# Designing a minibinder against an AlpA family regulator

The target is an AlpA family transcriptional regulator from Pseudomonadota, or possibly one domain of it: MKVDVNDIEGLRLLRIDSVLALLPIARSSWYRGIQDGRYPKPVKISSRSSAWRSSDIKELIEQLGNEN

The starting minibinder has 84 residues: QPSEKEVAEMTELMLKVFKENGVEVVPGDAEDAAPYLLDEMEENPEGSIEETARRLYNVLVIFGLDKEKTYEPARRAVEALAAQ

Modelled complex:
């Protein structure tokens, strides 16, 4: 039986404002990164809005920190 | 940063223009796109209607709107805002 830490943290969904609180870049830069394939694509919460898995955001922030 | 009033007004404009052009935008997507559009216009005050519409279009496609149907109402929304 495997326990994956990312599965536990992937239980939360973050709206755009929460994502930008964690990764403080311009909103335009965030969407540009998604278009370029550098940032994760959103999932739909419902027919109303998009959100990102918290595990995807954590992984991205860790990758960005390691590239410095 | 755009105010809550500016965001609400932009959201309502987007919903109205897209509905008038037969393309449904769910309110949450319009609410997420409105501050983006306001930021782009502030950062690029000399940007053309076409350039601004293309940037709005790209965000809406990320939200899952149809690539073939979304540009025209995005352009019309930007034109309507510019006329105010």
């Amino acid at each position: 039986m495997k326990v994956d830490v990312n599965d536990i943290e992937g239980l939360r969904l973050l709206r755009i404002d929460s994502v930008l609180a964690l990764l403080p870049i311009a909103r335009s830069s965030w969407y540009r990164g998604i278009q370029d394939g550098r940032y994760p694509k959103p999932v739909k919460i419902s027919s109303r809005s998009s959100a990102w898995r918290s595990s995807d955001i954590k992984e991205l922030i860790e990758q960005l920190g390691n590239e410095n | 940063q755009p105010s809550e009033k500016e965001v609400a007004e932009m959201t309502e404009l987007m919903l109205k223009v897209f509905k008038e052009n037969g393309v449904e935008v769910v309110p949450g997507d319009a609410e997420d796109a409105a501050p983006y559009l306001l930021d782009e216009m502030e950062e690029n005050p000399e940007g053309s209607i076409e350039e601004t519409a293309r940037r709005l279009y790209n965000v809406l496609v990320i939200f899952g709107l149809d690539k073939e149907k979304t540009y025209e109402p995005a352009r019309r929304a930007v034109e309507a805002l510019a006329a105010q």

The site centers on a target helix carrying Arg27, Ser28, Tyr31, Arg32, Ile34 and Gln35. Nearby, the target's Arg15, Lys44 and Arg48 add positive charge. Binder helix 2 meets this surface with acidic side chains, while helix 3 gathers hydrophobic ones around target Tyr31.

All effects on binding described here come from predicted structures, and neither structures nor outcomes are laboratory measurements. Each design changes the best binder so far, called the incumbent, and is compared with it.

## 1. F63E

Problem: What happens when F63E puts an acid in binder helix 3?

Solution: The change is predicted to be damaging. Binder Phe63 rests against target Tyr31 and Ser50, and its backbone hydrogen-bonds to target Lys44. With glutamate, no reliable complex emerges, probably because a charged group replaces the ring poorly, even near a lysine. The starting design stays.

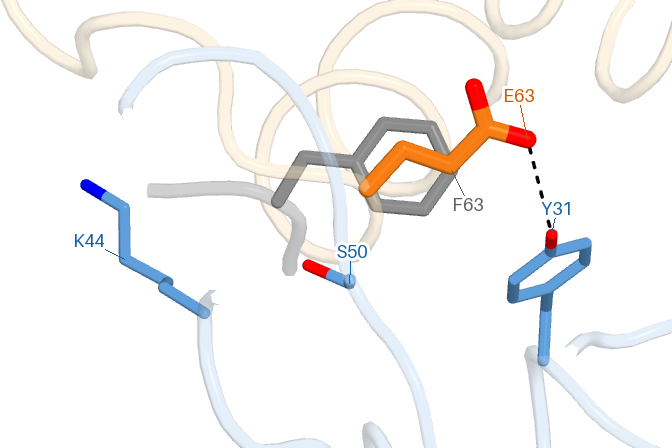
F63E near target Tyr31, Lys44 and Ser50, with the old side chain gray, the new one orange and target residues blue. Throughout, dashed lines are the polar contacts of just the one model drawn; the text follows the consensus of the predictions, so the two can differ.

## 2. F63V

Problem: How does a small hydrophobic residue, F63V, fare here?

Solution: Valine is predicted to diminish binding, and the binder's placement becomes uncertain. Its short, branched side chain may be unable to span target Tyr31 and Ser50, suggesting that hydrophobicity alone is insufficient. Phenylalanine stays.

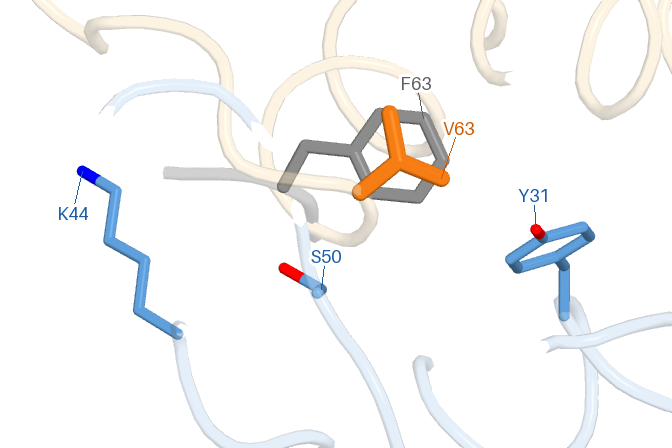
F63V beside target Tyr31, Lys44 and Ser50.

## 3. F63W

Problem: What does a larger aromatic ring, F63W, do?

Solution: This design is computed to be unfavorable and is set aside. It finds no convincing fit to replace the contacts of binder Phe63. Since charged, smaller and larger replacements all lose ground, the space beside target Tyr31 seems to select for phenylalanine's shape.

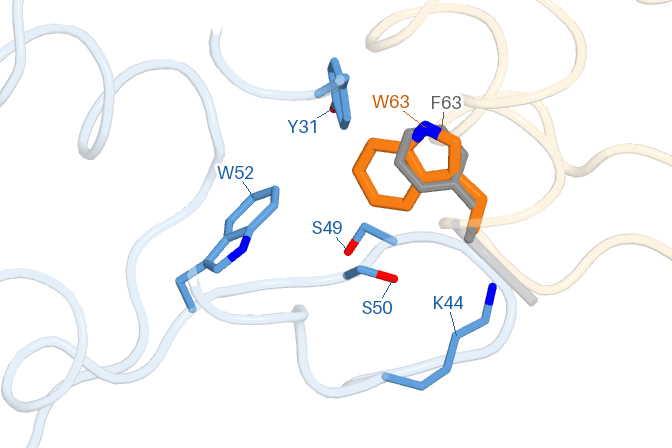
F63W among target Tyr31, Lys44, Ser49, Ser50 and Trp52.

## 4. Y36N

Problem: In binder helix 2, Y36N trades a ring for a short amide. What follows?

Solution: The change is predicted to boost binding greatly, and this design becomes the incumbent. Binder Tyr36 lies against target Arg27, Ser28 and Tyr31. Asparagine still touches the arginine and tyrosine, but hydrogen-bonds to the serine's backbone. The backbone of binder Pro35 also gains a hydrogen bond to target Arg27. The smaller residue plausibly lets the helices settle into a better geometry for polar contacts.

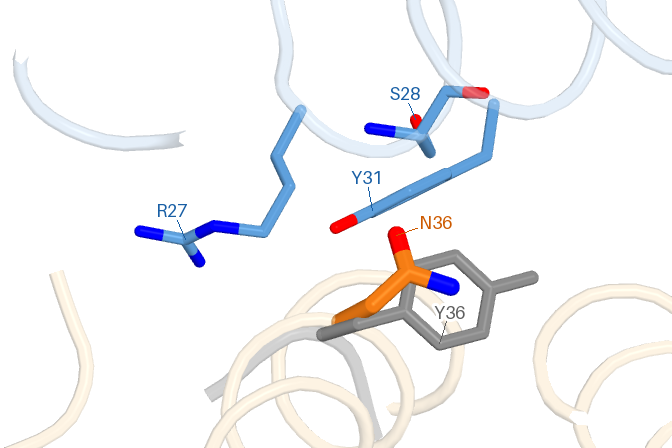
Y36N beside target Arg27, Ser28 and Tyr31.

## 5. G28N, E40W, N58E

Problem: How do G28N, E40W and N58E act together?

Solution: They are predicted to be severely damaging and are dropped. In the incumbent, binder Gly28 grazes target Ser49, binder Glu40 forms a salt bridge with target Arg32, and binder Asn58 hydrogen-bonds to target Gln35. The new design has no dependable placement. Crowding or lost polar pairings could be responsible, but no single change can be blamed.

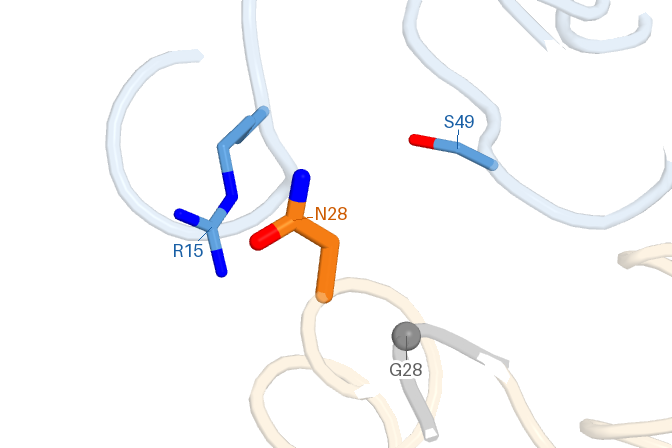
G28N with target Arg15 and Ser49.

## 6. D32A, E40F, V59F

Problem: What comes of a more hydrophobic face, with D32A, E40F and V59F?

Solution: The combination is computed to be highly unfavorable, so the incumbent stands. It removes the acids that pair with target Arg15 and Arg32, and enlarges the valine lying against target Tyr31. No credible complex results, perhaps because nonpolar bulk cannot replace charge pairing on this basic surface.

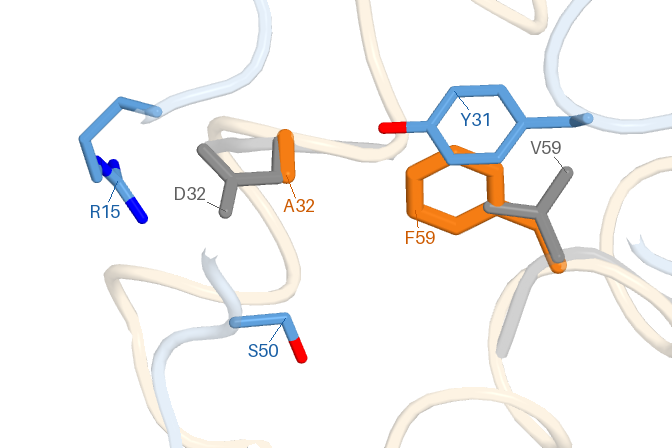
D32A and V59F laid onto the incumbent's pose, near target Arg15, Tyr31 and Ser50.

## 7. E24D, V26I, E43D

Problem: E24D, V26I and E43D each preserve chemical character. What is their effect?

Solution: Together they are predicted to diminish binding sharply, and none is kept. Binder position 24 makes no lasting contact either way, and isoleucine touches target Arg48 as valine does. Binder Asp43, however, lacks glutamate's hydrogen bond to target Ser28.

Elsewhere, binder Pro35 and Asp39 lose their polar links to target Arg27, and binder Glu40 loses its bridge to target Arg32. Binder Asp29 gains contacts with target Ser49 and Ser50, and binder Asp32 with target Ile16. This suggests that helix 2 shifts, gaining at one end and losing more at the other.

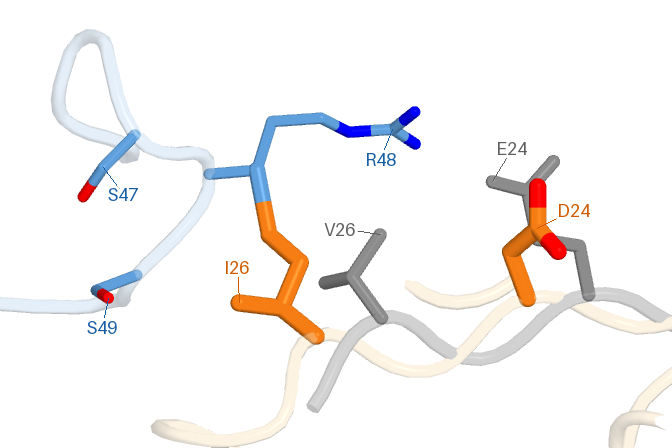
V26I and E24D with target Ser47, Arg48 and Ser49.

## 8. N58D

Problem: What happens when N58D turns an amide into an acid of similar size?

Solution: Aspartate is predicted to be very damaging, so asparagine stays. Binder Asn58 touches and hydrogen-bonds to target Gln35, whereas the variant cannot be placed with confidence. Aspartate's side chain cannot donate a hydrogen bond, which may matter more here than matching the site's positive charge.

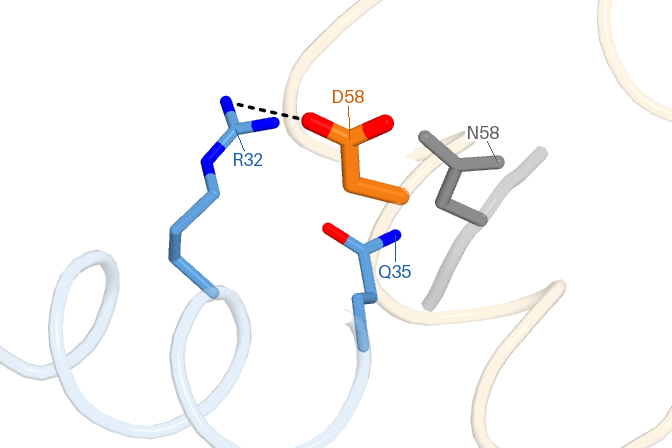
N58D near target Arg32 and Gln35.

## 9. E24D, D39Q, I62L

Problem: How does the binder respond to E24D, D39Q and I62L?

Solution: This set is computed to be strongly unfavorable and is discarded. Glutamine removes the charge that binder Asp39 offers target Arg27. Leucine moves the branch point of binder Ile62, which nestles among target Tyr31, Ile34 and Pro42. Either could matter more than the noncontacting position 24, but no clear complex emerges and the effects cannot be separated.

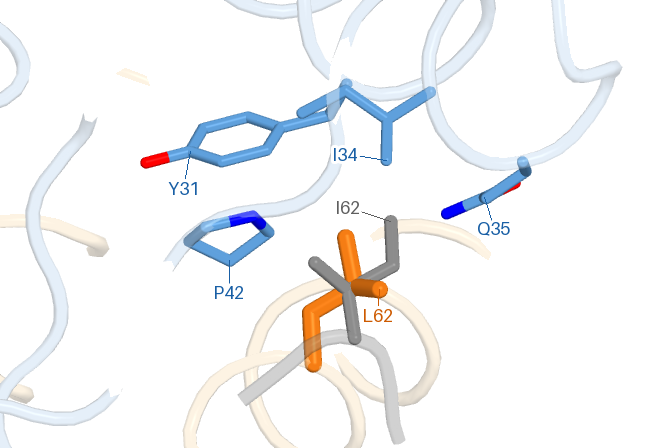
I62L among target Tyr31, Ile34, Gln35 and Pro42.

## 10. Q1S, D29S, F63M

Problem: What results from Q1S, D29S and F63M?

Solution: The trio is predicted to diminish binding greatly, leaving the incumbent in place. Binder Gln1 has no stable target partner, but D29S removes the acid paired with target Lys44, and F63M replaces the ring beside target Tyr31 with a flexible chain. The resulting uncertain placement fits a preference for phenylalanine without isolating it.

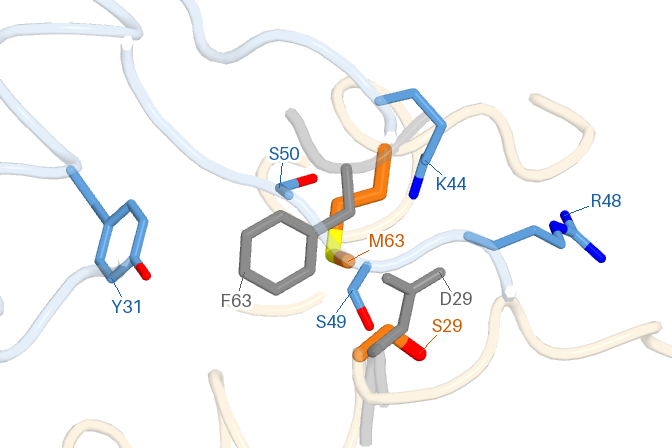
F63M and D29S laid onto the incumbent's pose, with target Tyr31, Lys44, Arg48, Ser49 and Ser50.

## 11. N36Q

Problem: N36Q lengthens the amide side chain by one carbon. Does that matter?

Solution: The extra carbon is predicted to be highly damaging, and asparagine is retained. With glutamine, the binder has no well-defined position. The longer chain probably overshoots the hydrogen bond to the backbone of target Ser28, a partner with little freedom to adjust.

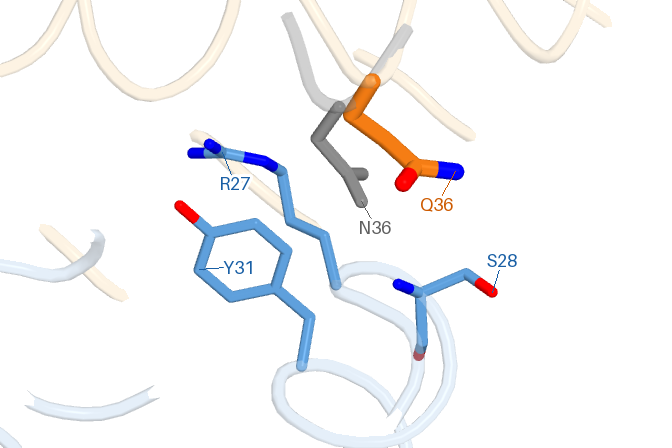
N36Q beside target Arg27, Ser28 and Tyr31.

## 12. Q1M, N36R, E40L

Problem: How do Q1M, N36R and E40L fare?

Solution: They are computed to be very unfavorable and are not adopted. No trustworthy complex appears. Binder position 1 lies outside the incumbent's interface, but N36R puts a long cation near target Arg27, and E40L removes the partner of target Arg32. Poorer fit and charge matching may both contribute.

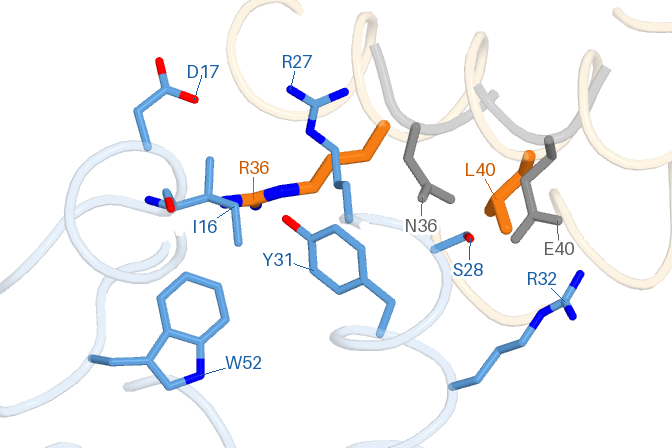
N36R and E40L laid onto the incumbent's pose, with target residues including Arg27, Ser28, Tyr31 and Arg32.

## 13. D32S, R55T, F63Y

Problem: D32S, R55T and F63Y each introduce a hydroxyl. What is the result?

Solution: This design is predicted to be severely damaging and is dropped. Threonine removes a positive charge near target Arg32, but serine forfeits the salt bridge to target Arg15, and tyrosine may crowd target Tyr31 and Ser50. The binder's position is unresolved, as is each change's share of the loss.

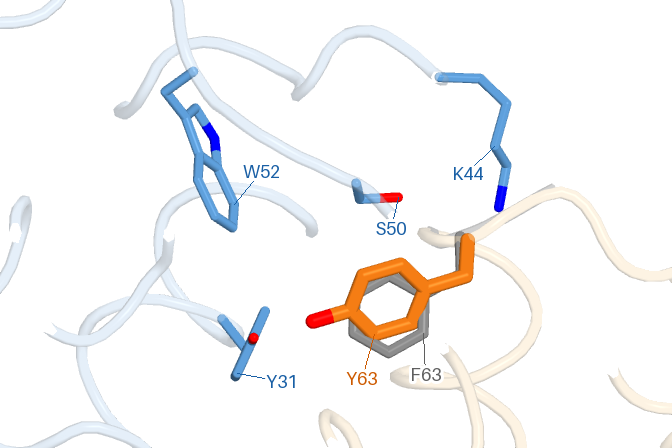
F63Y laid onto the incumbent's pose, among target Tyr31, Lys44, Ser50 and Trp52.

## 14. R55V

Problem: Binder Arg55 sits near target Arg32, a like charge. What does R55V do?

Solution: It is predicted to diminish binding, so arginine stays. Valine makes no lasting target contact. Binder Asp29 and Asp32 gain contacts with target Ser50 and Ile16, respectively, but binder Pro35, Glu40 and Glu43 lose polar links to target Arg27, Arg32 and Ser28. Arginine's own target contact does not explain its value; it may help position helix 2.

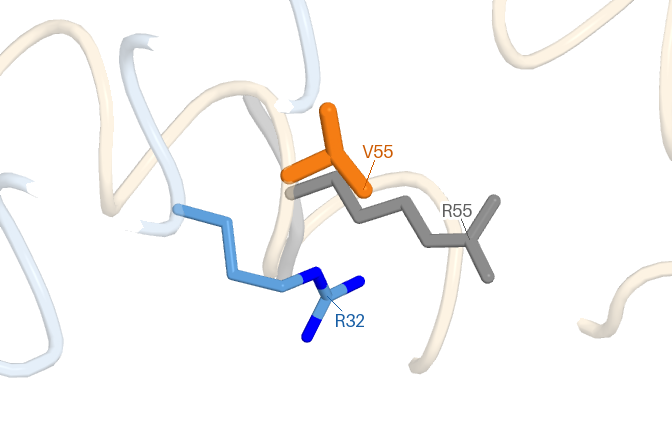
R55V with target Arg32.

## 15. V26G, P35K, A80I

Problem: What follows from V26G in a loop, P35K in helix 2 and A80I in helix 4?

Solution: The combination is predicted to be highly advantageous and becomes the incumbent. Binder Lys35 still leans on target Arg27 and, in place of proline's backbone hydrogen bond, forms a salt bridge with target Asp17. Binder Gly26 only brushes target Ser47 and Arg48, while binder Pro27 now rests on that arginine.

Binder Asp29 gains contact with target Ser49 and a hydrogen bond to the backbone of target Ser50, although binder Phe63 loses its backbone bond to target Lys44. Position 80 stays out of the interface. The new charge pair and a more flexible loop are both plausible causes, but neither is tested alone.

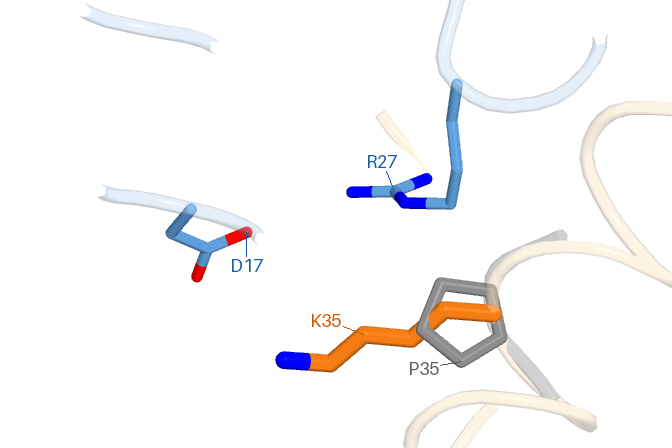
P35K beside target Asp17 and Arg27.

## 16. R55Y

Problem: How does a neutral aromatic residue, R55Y, serve the new incumbent?

Solution: Tyrosine is computed to be strongly unfavorable and is not kept. It removes the like charge near target Arg32, yet yields no reliable complex. As with valine, the result suggests that binder Arg55 has a supporting role that outweighs any repulsion.

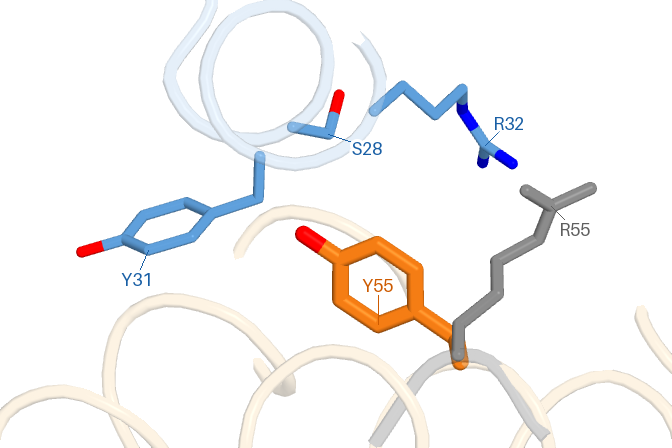
R55Y near target Ser28, Tyr31 and Arg32.

## What this target wants

The best overall is design 15, carrying V26G, P35K, Y36N and A80I, and predicted to bind far better than the start: QPSEKEVAEMTELMLKVFKENGVEVGPGDAEDAAKNLLDEMEENPEGSIEETARRLYNVLVIFGLDKEKTYEPARRAVEILAAQ

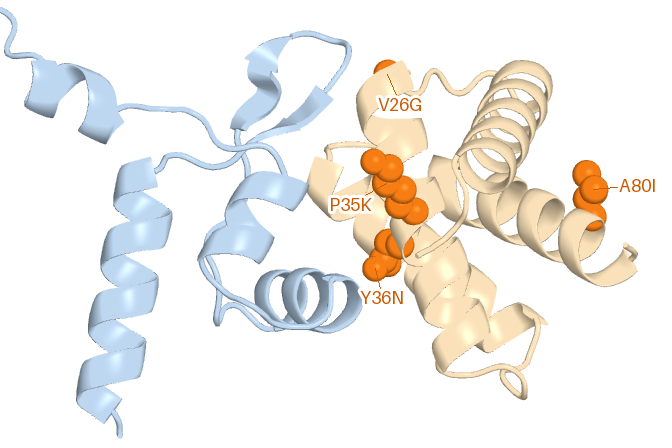
The final complex, with the target pale blue, the binder pale orange and side chains that differ from the start as orange spheres.

The predictions favor a polar helix 2 whose charges match their local partners. Binder Asp29, Asp32, Asp39 and Glu40 pair with target Lys44, Arg15, Arg27 and Arg32, respectively, while binder Lys35 meets target Asp17. The clearest single gain is a short amide at binder position 36, reaching the backbone of target Ser28, a residue that binder Glu43 also engages.

On helix 3, they favor hydrophobic binder Val59, Ile62 and Phe63 around target Tyr31, and neutral binder Asn58 against target Gln35. In the binder, they argue against longer residues at 36, acids at 58, and replacing Phe63 or Arg55. Removing or shortening the acids of helix 2 also looks costly, though that evidence comes only from combined changes.